The target was a DUF101-domain-containing protein from core chlorophytes.

Target sequence: MLLAGGSNLEEAFANAGLGMYNYMTPLTEIVPSCTWDFEVEGHDEQSLLYNFLDELLFVFSTDLLVCCELEVLHLDRETWKIRACGKGENFVRGQHASGTEIKAITYSAMQITEKDNDAEVFVIVDI

Starting minibinder sequence: NGLYIFATKHGAVLLTDLDKETGRLIAYIFKDMTLIEIVEVKVSSDEEAQRYIEELREYARNQ

Co-folded model of the target and the binder:
Amino acid sequence: MLLAGGSNLEEAFANAGLGMYNYMTPLTEIVPSCTWDFEVEGHDEQSLLYNFLDELLFVFSTDLLVCCELEVLHLDRETWKIRACGKGENFVRGQHASGTEIKAITYSAMQITEKDNDAEVFVIVDI
Amino acid sequence: NGLYIFATKHGAVLLTDLDKETGRLIAYIFKDMTLIEIVEVKVSSDEEAQRYIEELREYARNQ
């Protein structure tokens, strides 16, 4: 049995993360040579988004890991957990272009909207 | 300074804060992982900037 269709929300979360990474360094320059899985947890939908994006920012700042492919494999609405998989490589100064640093995810004006086949994520990050 | 991120299953649109000295803001439009377009917009007020932001949200929603 195939569980068809990632939900629109999972894809929106992933695209927010990829957009954030792409702003910091062009993802066309990133080779998906390494894979890493991670889990994050929140206590509601907004805290889950916050912690998801914050984890991506954290691994970039600590391990210099940036993914050019990102998938939310499972988003659990009972436990507010995400299991995700990223593929990319370590950022290398002098090889990968540097964009603007993102300092923090914020809750300011955060909105998550779901309807049928539509999901929209809106978030402001501090640069 | 803030960066506004709108994301859907189609991709993402990122918007800078309004540069109050020049009246300009920059939109980065991504489909999947590919930068499709960079749009620089000149606006004369915070209200006009907000209307443009809403237009870009609608564009992202309908890609």
């Amino acid at each position: 049995m195939l569980l068809a269709g990632g939900s629109n929300l999972e894809e929106a979360f992933a695209n927010a993360g990829l957009g954030m990474y792409n702003y910091m360094t062009p993802l066309t320059e990133i080779v998906p040579s390494c894979t890493w899985d991670f889990e994050v947890e929140g206590h509601d939908e907004q805290s889950l988004l916050y912690n998801f994006l914050d984890e991506l920012l954290f691994v970039f700042s600590t391990d210099l890991l940036v993914c050019c492919e990102l998938e939310v494999l499972h988003l659990d609405r009972e436990t507010w957990k995400i299991r995700a998989c990223g593929k990319g490589e370590n950022f290398v100064r002098g090889q990968h272009a540097s964009g603007t640093e993102i300092k923090a995810i914020t809750y300011s004006a955060m909105q998550i909207t779901e309807k049928d086949n539509d999901a929209e994520v809106f978030v402001i990050v501090d640069i | 300074n803030g960066l506004y991120i709108f994301a859907t299953k189609h991709g993402a649109v990122l918007l800078t804060d309004l540069d109050k000295e020049t009246g300009r803001l920059i939109a980065y439009i991504f489909k999947d992982m590919t930068l499709i377009e960079i749009v620089e917009v000149k606006v004369s007020s915070d209200e006009e900037a907000q209307r443009y932001i809403e237009e870009l949200r609608e564009y992202a929603r309908n890609q």

All structures and binding outcomes described here were predicted by computation, and none was measured.

The first variant combined A7->S and A12->I. In the binder's first strand, A7 lay against target N15 and A16 and paired its backbone with V121, while binder A12, in the second strand, only grazed target N15 and G19. Together the mutations were predicted to stabilize the complex greatly, and this became the working design. S7 kept the old contacts and added a hydrogen bond to the backbone of the target's A12, whereas I12 made no lasting contact. Binder I5 also reached target M20, and K9 bonded to target N8, suggesting a subtle resettling that neither mutation could claim alone.

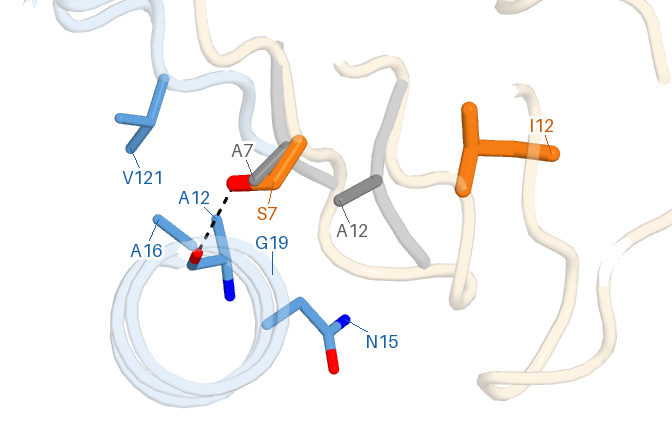
A7->S and A12->I, with old side chains in gray, new ones in orange, and target A12, N15, A16, G19 and V121 in blue. Each close-up shows one of several predicted models, with close polar atoms joined by dashes; the text follows the consensus of the predictions, so the two can differ.

Next, L3->M changed a first-strand leucine that nestled among target Y23, V125 and I127. It was expected to hurt considerably and was dropped. Methionine kept those partners and reached target I102, but binder H10 lost its bond to target N117, and D17 its packing against Y23. Leucine's compact, branched shape may have fitted better.

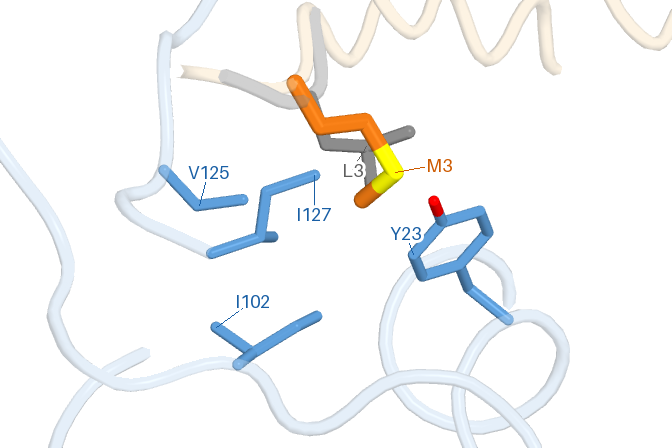
L3->M beside target Y23, I102, V125 and I127.

I5->M came with Y28->F. Binder I5 touched target A16, M20, V123 and V125, and Y28 brushed target Y23. The prediction was a strongly destabilized complex, so neither was kept. M5 lost V125, F28 had no steady partner, and binder D17 stopped packing against Y23. Either the altered shape at position 5 or the missing hydroxyl at 28 could have been responsible.

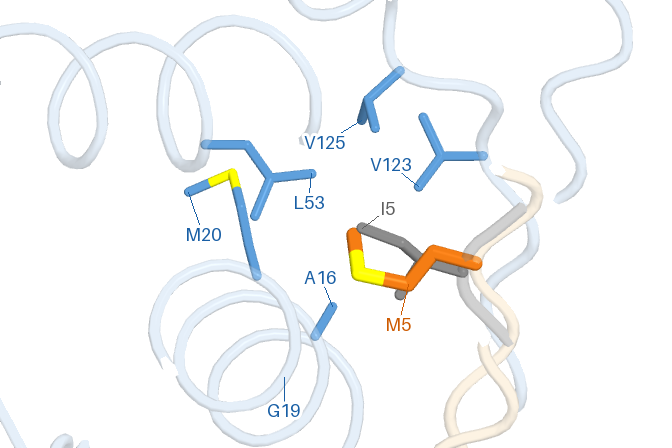
I5->M among target A16, M20, V123 and V125.

Another variant paired L3->F, at the leucine beside target Y23, V125 and I127, with R57->I, at a helix arginine that bonded to target Q111 and leaned on F122. Expected to hurt badly, it was discarded. The binder shifted, leaving F3 only skimming target V123 and I124, without the backbone bond to V125. I57 retained F122 but lost Q111. A bulky ring may have displaced the strand, though the lost polar contact could also have mattered.

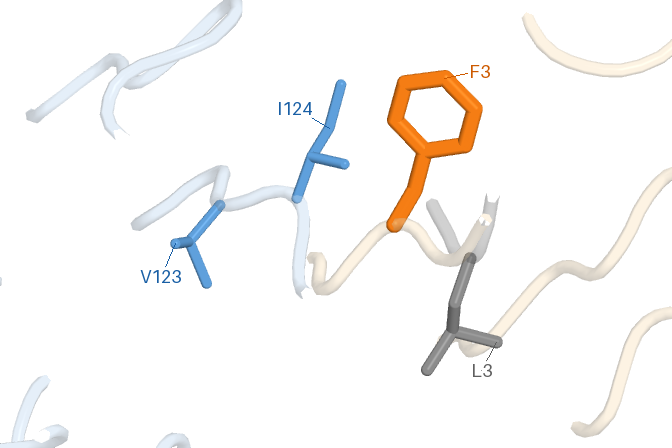
L3->F near target V123 and I124, with the old binder overlaid on the new pose.

L3->Y was then tried with M33->L, changing the same leucine and a loop methionine that rested on target L18 and N22. The pair was predicted to destabilize the complex severely and was set aside. The binder could not be placed reliably, so there were no contacts to explain the result.

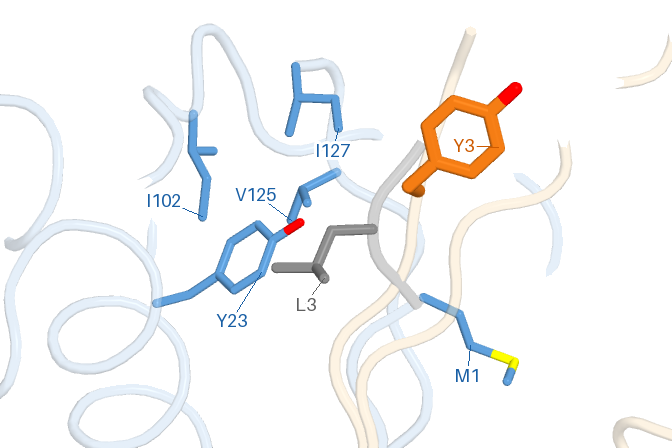
L3->Y with target Y23, I102, V125 and I127.

In the binder's helix, R61->Y replaced an arginine that formed a salt bridge with target E120. This mutation was expected to hurt a great deal, and R61 stayed. Tyrosine found no stable contact. Binder R57 picked up a salt bridge to E120, but that apparently could not make up for the charge lost at position 61.

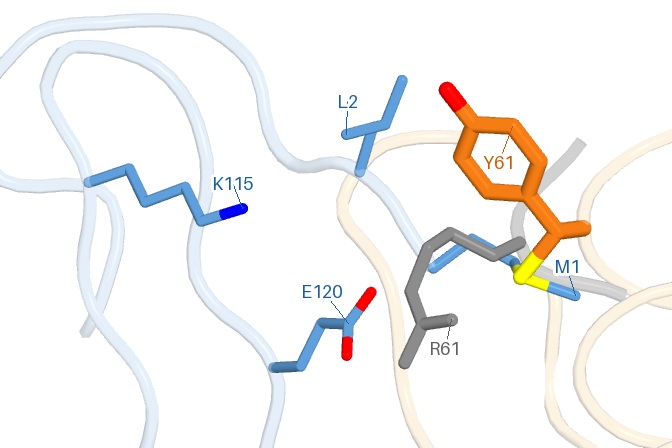
R61->Y with target M1, L2, K115 and E120.

The following variant carried S7->A and F30->Y. S7 had been bonding to the backbone of target A12, and F30, in the third strand, made only glancing contact with target N22. The combination was predicted to stabilize the complex and became the working design. A7 gave up the serine's bond but held target N15, A16 and V121, while Y30 formed a hydrogen bond to N22. Offering a hydroxyl to that amide was a plausible benefit, although this variant did not separate the mutations.

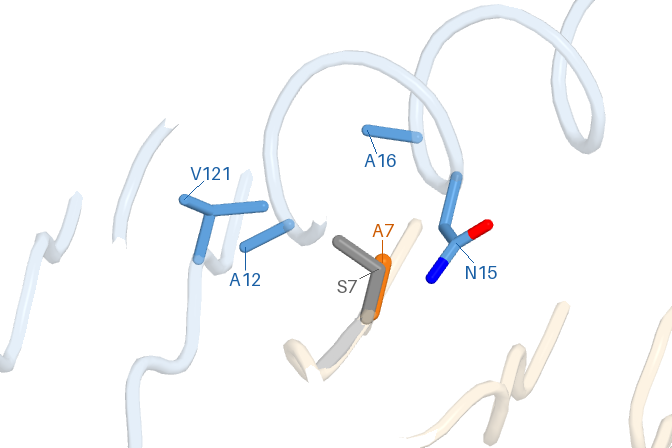
S7->A beside target A12, N15, A16 and V121.

I5->F and A7->G both altered the first strand, where I5 met target A16, M20, V123 and V125, and A7 met N15 and A16. A large destabilization was predicted, and the working design stood. No dependable binding arrangement emerged. In principle, phenylalanine could have crowded the site and glycine could have loosened the strand.

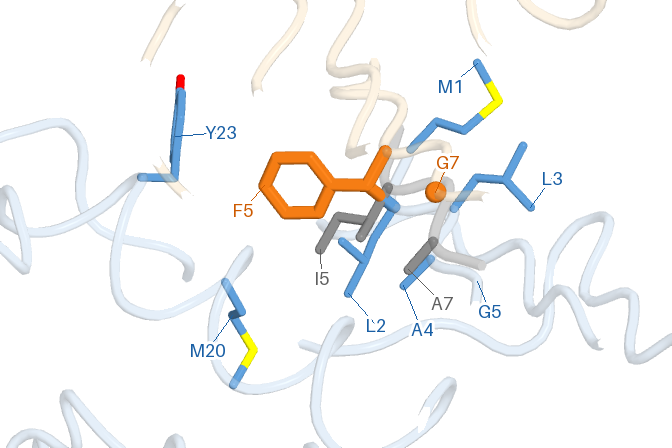
I5->F and A7->G with target M1 to G5, M20 and Y23.

L3->W and A7->F placed aromatic rings where leucine had touched target Y23, V125 and I127 and alanine had touched N15 and A16. They were expected to hurt severely and were rejected. Again the binder's placement was uncertain. One or both rings may have been too large to let the strands pair.

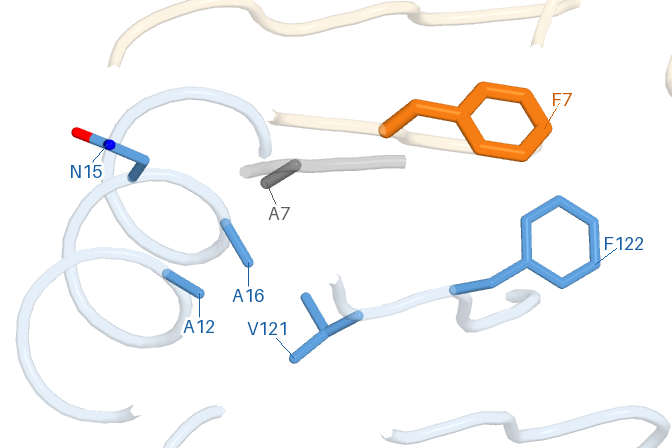
A7->F overlaid on the earlier design's pose, near target A12, N15, A16, V121 and F122.

K9->E was tested alongside G11->A. Binder K9, in a loop, bonded to target N8 and the A119 backbone and lay against E11, while G11 scarcely reached target N15. This variant was predicted to destabilize the complex markedly and went no further. E9 kept the N8 bond but sat by target E11 and close to D118, both acidic. Charge repulsion was a likely cost, though an effect of A11, still just brushing N15, could not be excluded.

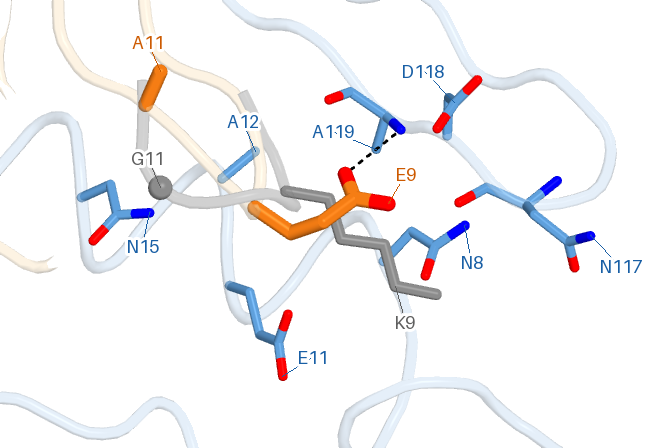
K9->E and G11->A near target N8, E11, N15, D118 and A119.

I5->M then appeared alone, at the isoleucine contacting target A16, M20, V123 and V125. Predicted binding was essentially unchanged, and I5 was retained. Methionine preserved all those contacts, so a flexible hydrophobic chain seemed acceptable. That cast suspicion on Y28->F, or on the combination, in the earlier pairing, although the working design had changed since.

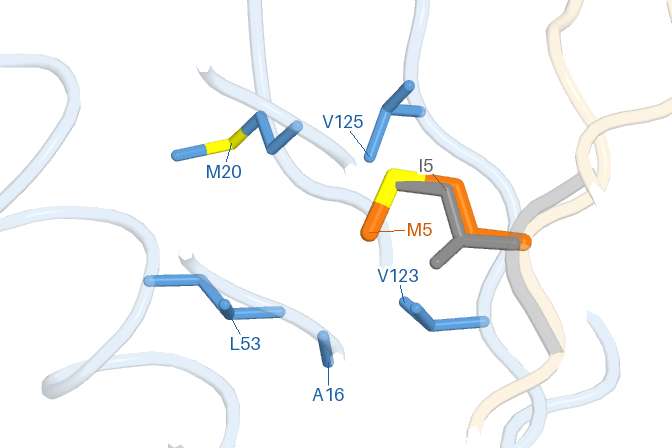
I5->M with target A16, M20, L53, V123 and V125.

K9->N changed the loop lysine next to target N8, E11 and A119. It was expected to help, and it entered the working design. N9 kept the bond to N8 and the backbone pairing with A119, and added hydrogen bonds to the backbones of target N117 and A119. Binder H10 also gained a bond to target D118. A short, neutral amide probably matched these backbone groups better than a long lysine did.

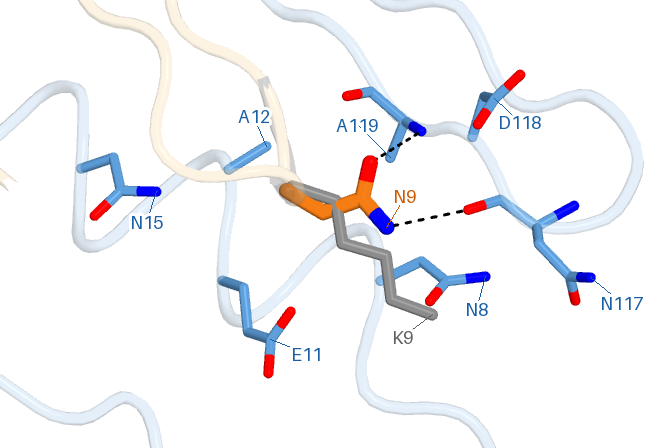
K9->N among target N8, E11, N117, D118 and A119.

At the binder's amino terminus, N1->G accompanied G2->R. N1 paired through its backbone with target I127, and G2 lightly touched I124, V125 and I127. The mutations were expected neither to help nor to hurt, and were not adopted. G1 kept the backbone bond, which needed no side chain, and R2 settled against I124 to little apparent benefit.

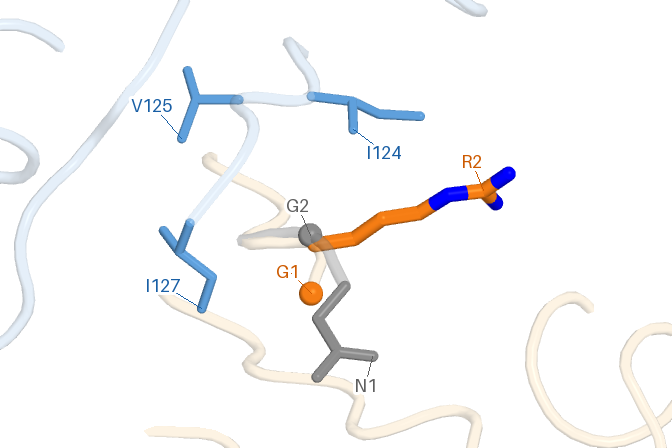
N1->G and G2->R beside target I124, V125 and I127.

L3->Y returned with D17->G. Both original residues lay against target Y23, with D17 also hydrogen bonding to it and L3 also touching V125 and I127. The variant was predicted to destabilize the complex and was left behind. Y3 held its backbone bond to V125 but no longer packed against it, G17 made no consistent contact, and binder Y28 came away from Y23. Thinner packing around that target ring probably contributed.

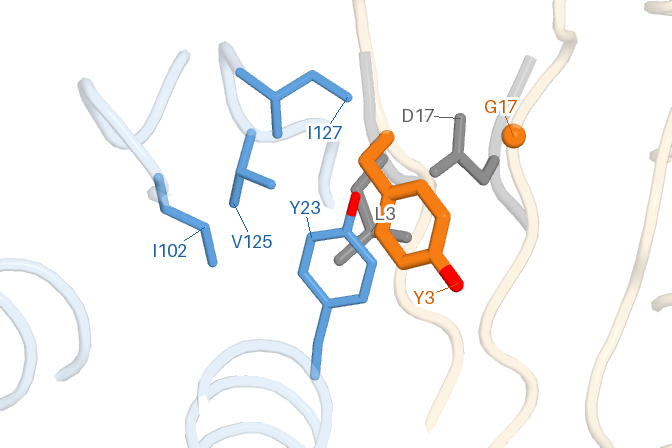
L3->Y and D17->G near target Y23, I102, V125 and I127.

L15->F and Y28->F changed a second-strand leucine lying on target G19 and Y23, and a tyrosine that also leaned on Y23. Together they were expected to hurt, so both were dropped. F15 kept the leucine's partners, but F28 and binder D17 lost their packing against Y23. As before, removing the hydroxyl at position 28 coincided with looser contact there, though the larger residue at 15 might have shared the blame.

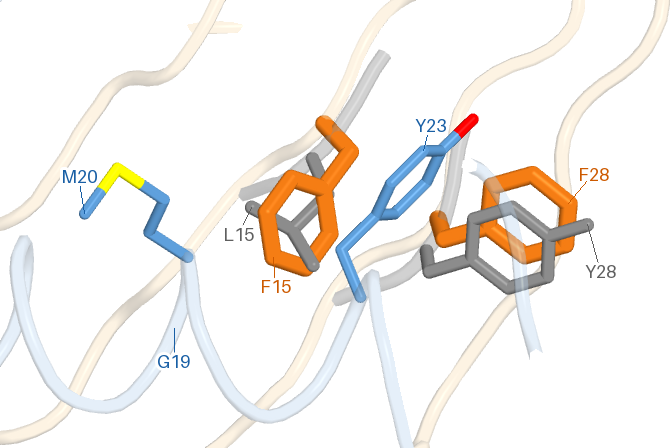
L15->F and Y28->F with target G19, M20 and Y23.

A7->S was also made on its own, at the alanine against target N15 and A16. The predicted stability hardly moved, and A7 remained. Serine again bonded to the backbone of target A12, without evident gain. This suggested that the earlier improvements owed more to A12->I and F30->Y, although neither was tested alone and the contacts gave no direct explanation for a benefit from I12.

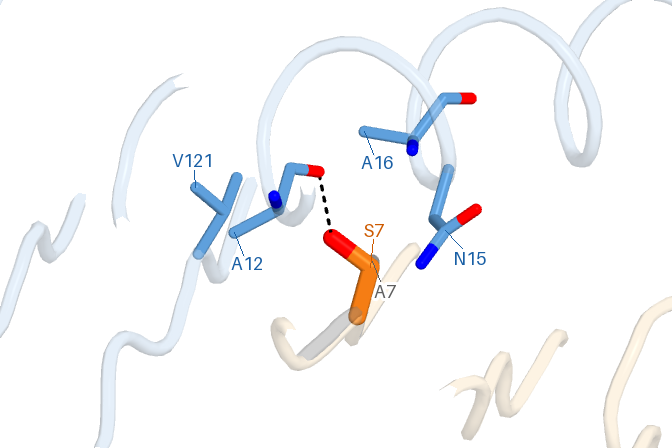
A7->S next to target A12, N15, A16 and V121.

The best design carried K9->N, A12->I and F30->Y, which together were predicted to stabilize the complex greatly relative to the start.

Final sequence: NGLYIFATNHGIVLLTDLDKETGRLIAYIYKDMTLIEIVEVKVSSDEEAQRYIEELREYARNQ

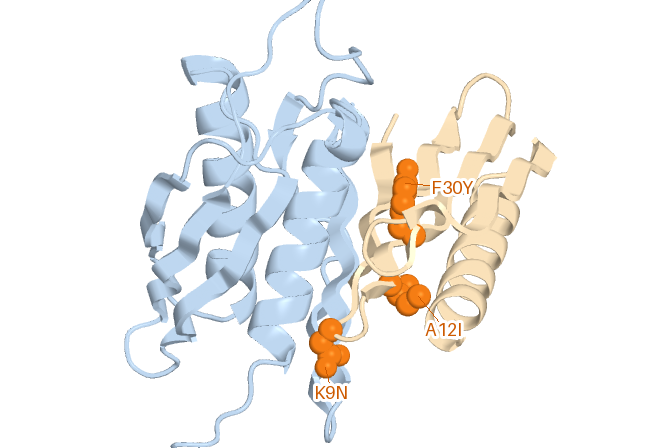
The whole final complex, with the target in pale blue, the binder in pale orange, and side chains that differ from the start as orange spheres.

Overall, the predictions favored a binder whose first strand paired with the target's backbone from V121 to I127 and carried side chains of modest size: leucine at position 3, isoleucine or methionine at 5, and alanine or serine at 7. Every variant with an aromatic residue at one of those positions was expected to hurt, although each included another mutation, and even methionine was disfavored at 3. In the adjoining loop, the predictions preferred a neutral asparagine at 9, bonding to target N8, N117 and A119, and argued against an acid near target E11 and D118.

Along the target's helix, the favored design kept binder L15, D17 and Y28 around target Y23, with Y30 and M33 at target N22. It also retained I12, whose role remained unclear. From the binder's helix, R57 reached target Q111 and R61 paired with target E120. The predictions favored preserving these polar groups, and most clearly warned against giving up the salt bridge at position 61.